The target is a UspA domain-containing protein from Exiguobacterium.

Target sequence: MGKVFLAADGSAHSKRALEKAIQLAKASDASIDIVHVVSAKESKEAALNSTGKIDLETKRQQMLQPLFDQIVAAGLEYEYIELRGEPDIELVKYANHQPYEYVVVGSRGLNTFQEFVLGSVSHKLAKRALAPVIIVK

Starting nanobody, numbered sequentially along the chain: QLQLVESGGGLVQAGGSMRLSCAASGFTDNLIIGWHRQAPGKQRELVAKIFLTVAFYDDSVKGRFTISRDNTKNTVYLQMNSLKVEDTAVYYCAADDFSSESDDWYWGQGTQVTVSS

This is the structural model for those sequences.
């Protein structure tokens, strides 16, 4: 059974990216690895403030739970992977630690001139992921 | 500064085999190393790349070429089997350290592979 990598941050871009990841996982008879990176700043704040840590974890659960629910509703298996560090580095390391069928990531949308613009994460994954990268608008 | 030294190129008959080596001055956990090739008058193209033990191959070489990595020797190998005349090119080792502040790729000098019919 293959795997599809999905970079997730709870944004509208992540939700559309998840829809594509589900389609690809069904077509490939694959499970989904949902990967989220908690920044070093967020990790330090949580460690120094137990009330702040609880708030951040609750907010993260609220942000991501709809994605988990959608995968379950689609009848697919998934794993949630939480990484700590710089998203650009950690996502590339994890996307390349095993052979994925696809790497799926959202984009940032349009700039002031209504031109398509990649975010830092989608740019780094497109450049450095070994698997095929699907960038979802 | 990462340094890459290729070896192993030369002349081989079609259907034959050859192994290229790329010795690196050091490996990091964030290092993607691969092989590109450039035939005369053509654009440089990716052949294969490896991160740790995970490899990717261009469709034109799948099943014929194998990339591997030896961390004890800081060396990446490209085993080329069932060689065809169209595999004739200068082969370059290249590396991307994606944890580096620079986005620059590191390139070797290249080694000629010539496949005769």

All structures and effects on binding described here come from a structure prediction model, and are plausible estimates rather than measurements.

## Round 1: F51Y and F56R

With F51Y and F56R in CDR2, the nanobody is predicted to bind more tightly, and both changes are kept. F56 only grazes target L130, whereas R56 packs against target L130 and A131 and hydrogen-bonds to the backbone of target Y100 and L130. Y51 retains the phenylalanine's contact with target N96 but loses target K93, and binder F98 gains a backbone hydrogen bond to target R128. Arginine's ability to donate hydrogen bonds to an exposed loop may explain the gain, though neither change is tested alone.

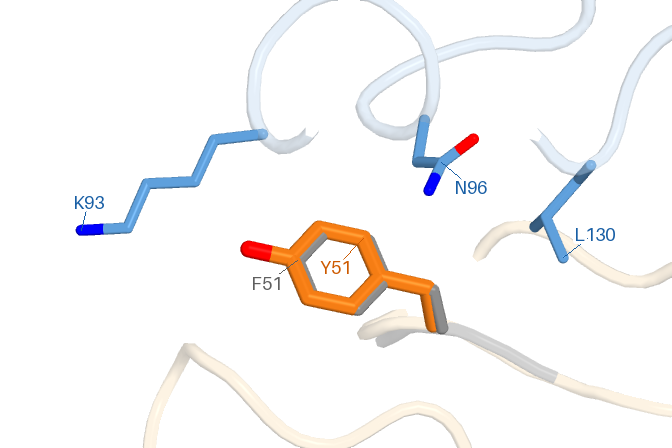
F51Y with target K93, N96 and L130, showing the old side chain in gray, the new one in orange and target residues in blue. These views use one predicted model apiece and draw its polar contacts as dashes; the text goes by what most predictions agree on, which may be fewer bonds.

## Round 2: R56F and D103W

Combining R56F with D103W in CDR3 gives a poorer predicted binder than the best design so far. The variant cannot be placed reliably on the target. Its aromatic side chains probably cannot replace R56's hydrogen bonds to the target backbone or D103's salt bridge to target K127.

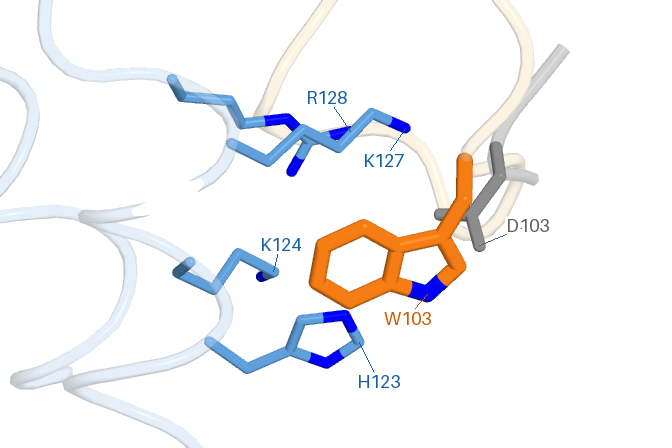
D103W with target H123, K124, K127 and R128.

## Round 3: N30I

N30I, in CDR1, is strongly disfavored by the calculation. The asparagine only brushes target I89 and K93, and the variant has no dependable placement, so the contacts do not explain so large a loss.

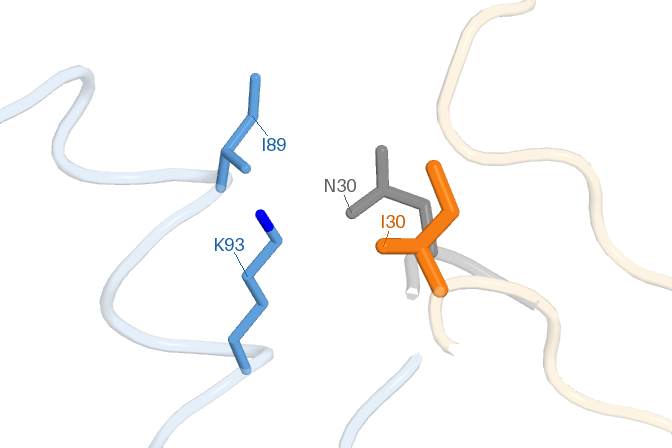
N30I with target I89 and K93.

## Round 4: N30S and D97Q

N30S together with D97Q in CDR3 is predicted to weaken binding greatly. Both original residues are peripheral, with D97 just reaching target R128. Losing a negative charge near that arginine may matter, but the modelled complex is too uncertain to tell.

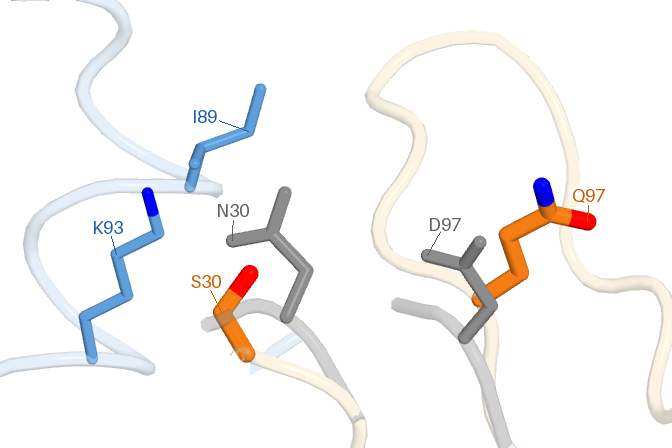
N30S and D97Q with target I89 and K93.

## Round 5: Y51Q and S99I

Pairing Y51Q with S99I in CDR3 yields a much poorer predicted binder. Glutamine removes the ring that rests against target N96, while isoleucine adds bulk where serine skims target I89. The binding geometry becomes uncertain, and either change could be responsible.

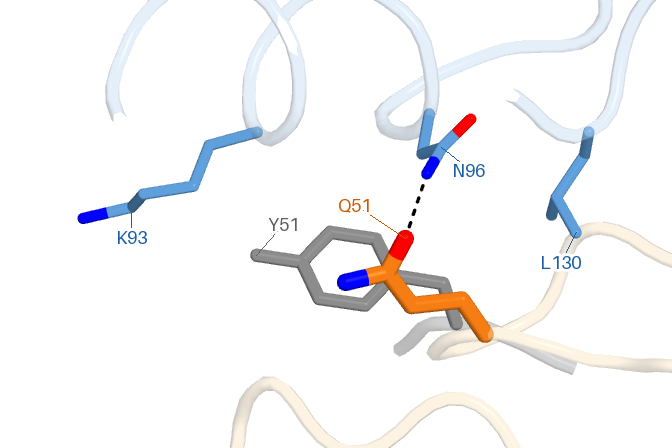
Y51Q with target K93, N96 and L130.

## Round 6: Y51R

With Y51R alone, the nanobody is predicted to bind far more weakly. No reliable arrangement replaces the tyrosine's packing against target N96, suggesting that a flexible, charged side chain is a poor substitute for the ring.

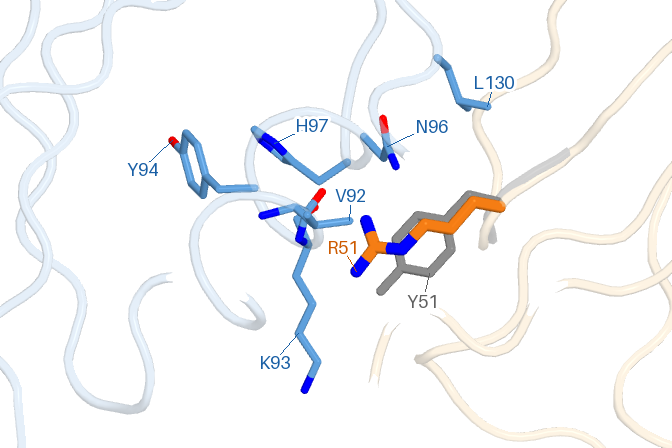
Y51R, superimposed on the earlier design's pose, with target V92, K93, Y94, N96, H97 and L130.

## Round 7: D97E and D103N

The CDR3 changes D97E and D103N are heavily disfavored by the calculation. D97E lengthens a side chain at the edge of target R128, and D103N removes the charge that pairs with target K127. Both are chemically modest, and without a trustworthy complex the size of the loss remains unexplained.

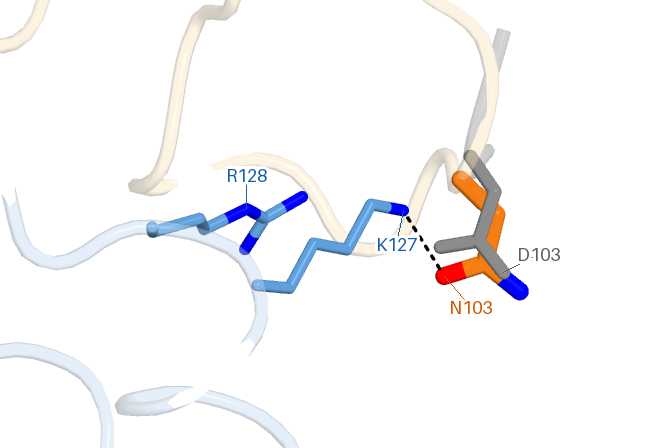
D103N with target K127 and R128.

## Round 8: D29E and D103T

D29E in CDR1, combined with D103T, leaves predicted binding about the same, and neither is kept. The longer E29 forms a salt bridge with target K93, which D29 hardly reaches. T103 trades the salt bridge to target K127 for a backbone hydrogen bond, and binder S102 gains one to target R128. These gains and losses may offset each other.

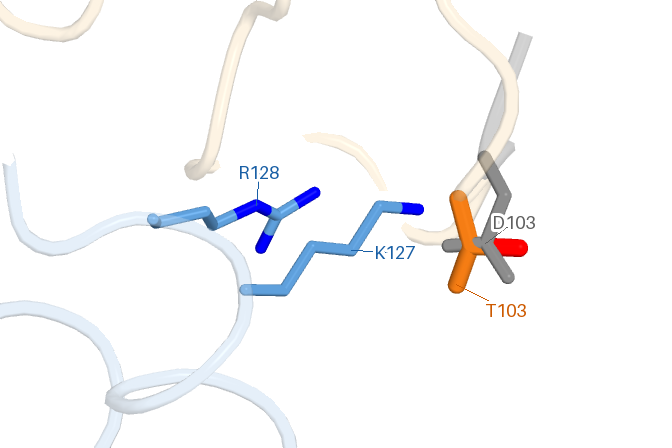
D103T with target K127 and R128.

## Round 9: Y51W and R56L

Y51W and R56L together are predicted to weaken binding sharply, and the nanobody's position becomes unclear. Leucine cannot reproduce the arginine side chain's hydrogen bonds to the target backbone, and tryptophan may be too large for the tyrosine's place beside target N96.

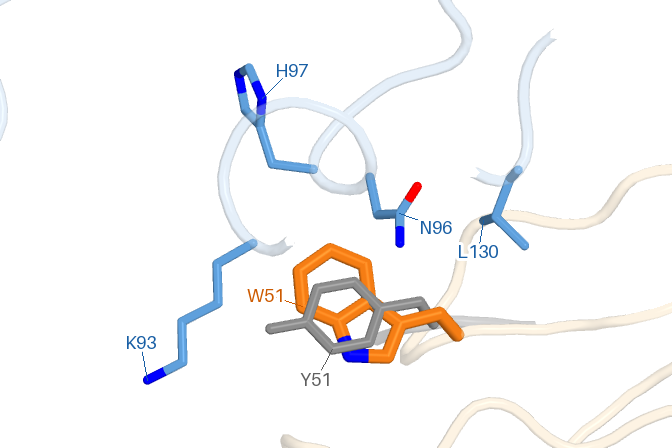
Y51W with target K93, N96, H97 and L130.

## Round 10: D96K and D103E

The variant carrying D96K and D103E in CDR3 is a far poorer predicted binder, with no well-defined placement. In the best design so far, D96 forms a salt bridge with target R128, and D103 with target K127. Glutamate preserves the charge, so the reversal at binder position 96 is the likelier cause, although it is not isolated.

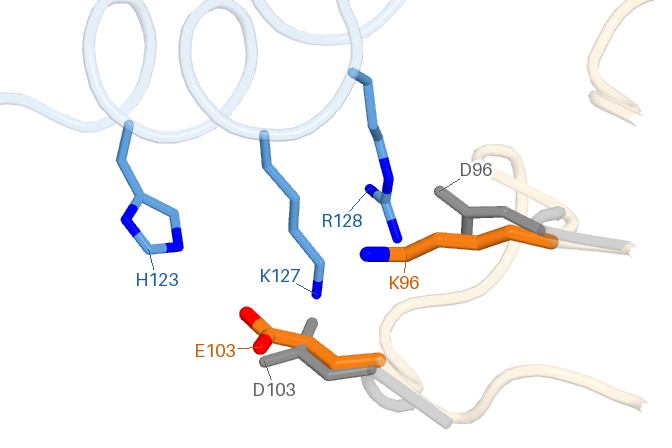
D103E and D96K, superimposed on the earlier design's pose, with target H123, K127 and R128.

## Round 11: N30T and Y51T

With N30T and Y51T, the nanobody is expected to bind much more weakly. N30 has little contact to lose, while threonine at 51 is probably too short to cover target N96 as tyrosine does. The prediction is too uncertain to show the new contacts.

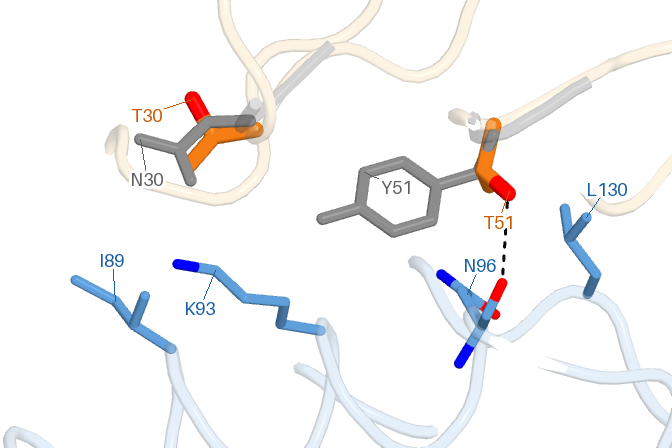
Y51T and N30T with target I89, K93, N96 and L130.

## Round 12: I32R and Y51N

I32R in CDR1, paired with Y51N, is strongly disfavored by the calculation and gives no credible complex. I32 lies against target R128, so an arginine there could bring like charges together. Y51N also removes the ring beside target N96, and the two effects cannot be separated.

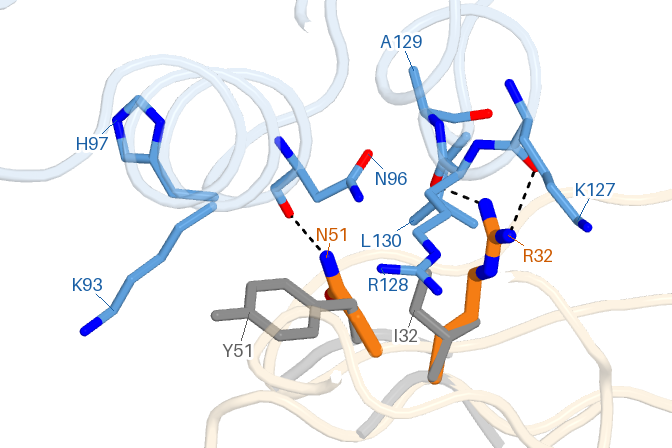
I32R and Y51N with target K93, N96, H97, K127, R128, A129 and L130.

## Round 13: N30Y

N30Y is predicted to strengthen binding and joins Y51 and R56 in the best design so far. Tyrosine packs against target I89, which asparagine only brushes, although binder F98 loses its backbone hydrogen bond to target R128. Since isoleucine fares badly here, the benefit probably comes from the ring's reach and shape more than from hydrophobicity alone.

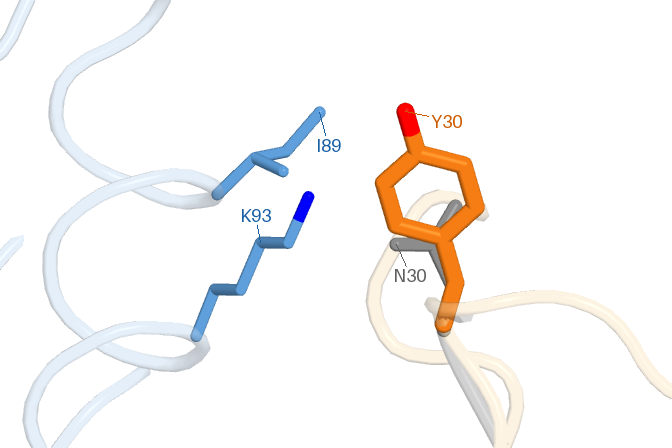
N30Y with target I89 and K93.

## Round 14: Y51E

Y51E makes a much poorer predicted binder, whose orientation on the target is unresolved. With both glutamate and arginine disfavored, loss of the ring against target N96 seems a better explanation than the sign of the charge.

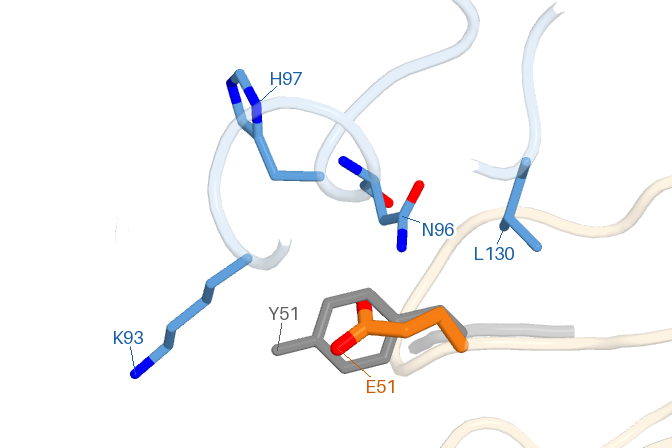
Y51E with target K93, N96, H97 and L130.

## Round 15: D96S and S100M

D96S and S100M, both in CDR3, are predicted to weaken binding substantially, leaving no reliable structure of the complex. D96 both packs and forms a salt bridge with target R128, whereas S100 has only glancing contact with target K124 and R128. Loss of the acid is a plausible cause, but methionine's bulk may contribute.

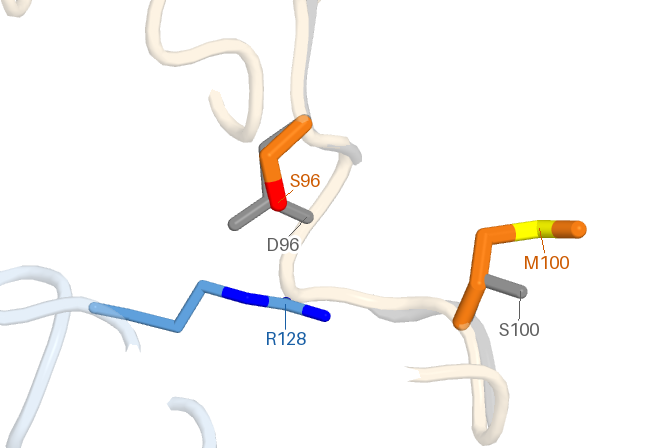
D96S and S100M with target R128.

## Round 16: F98I and S99R

The adjacent CDR3 changes F98I and S99R are favored by the calculation and carried forward. I98 preserves the packing against target I89, V92, K93 and R128, and R99 lies against target I89, which serine scarcely meets. Binder D97, I98 and S100 gain backbone hydrogen bonds to target R128, and binder D96 gains a salt bridge to target K127. In exchange, binder Y30 loses its packing with target I89, and binder D103 loses a salt bridge to target R128. The pair seems to let the loop resettle around that arginine.

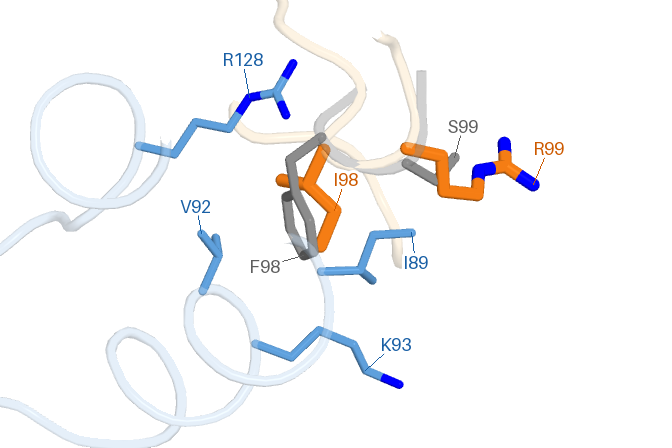
F98I and S99R with target I89, V92, K93 and R128.

## Round 17: W105Y

W105Y in CDR3 gives a better predicted binder and is retained. Tryptophan makes only marginal contact with target K127, while tyrosine packs against it. The smaller ring may fit more easily along the lysine's hydrocarbon chain.

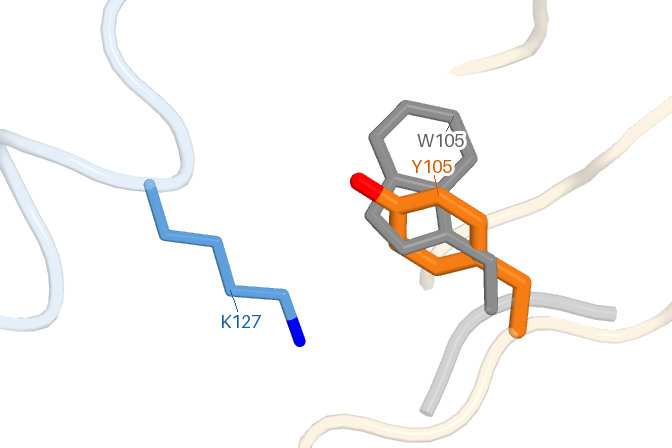
W105Y with target K127.

## Round 18: K49V and S100W

With K49V in CDR2 and S100W in CDR3, the nanobody is predicted to bind more weakly, so neither is kept. V49 still packs against target L130, and W100 keeps the backbone hydrogen bond to target R128. Binder Y51 gains contact with target L130 and binder E101 a backbone hydrogen bond to target K124, but binder D103 loses its salt bridge to target K127. That loss may contribute, though it is tolerated in round 8, so the contacts give no full explanation.

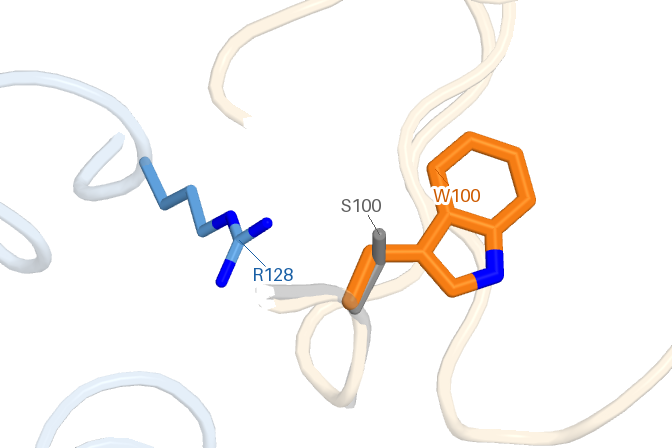
S100W with target R128.

## The resulting design and the target's preferences

The best design overall comes from round 17 and carries N30Y, F51Y, F56R, F98I, S99R and W105Y. It is a far better predicted binder than the start, and its interface is modelled with confidence.

Final sequence: QLQLVESGGGLVQAGGSMRLSCAASGFTDYLIIGWHRQAPGKQRELVAKIYLTVARYDDSVKGRFTISRDNTKNTVYLQMNSLKVEDTAVYYCAADDIRSESDDYYWGQGTQVTVSS

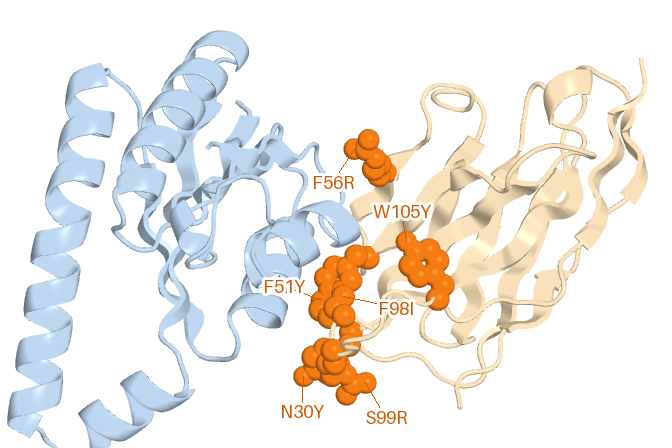
The final complex, with the target in pale blue, the binder in pale orange and side chains that differ from the start as orange spheres.

The predictions favor a CDR3 that meets the target's helical K127 and R128 with acidic side chains and backbone hydrogen bonds. Binder D96 pairs with both, binder D103 pairs with K127 and hydrogen-bonds to target H123, and binder residues 97, 98, 100, 102 and 103 make the backbone bonds. Binder I32 and Y105 add uncharged packing against target R128 and K127, respectively.

Along the target helix bearing I89, V92, K93 and N96, the favored binder residues are tyrosine at 30, which regains its contact with I89 in the final model, a hydrophobic side chain at 98 and a single aromatic ring at 51. At the target loop containing L130, binder K49 and V54 supply packing, and arginine at 56 adds hydrogen bonding to the backbone.

The calculation most directly disfavors either charge at binder position 51 and isoleucine at 30. Paired changes also argue, less conclusively, against small polar residues, glutamine or tryptophan at 51, hydrophobic replacements for R56, arginine at 32 and loss of the acid at 96.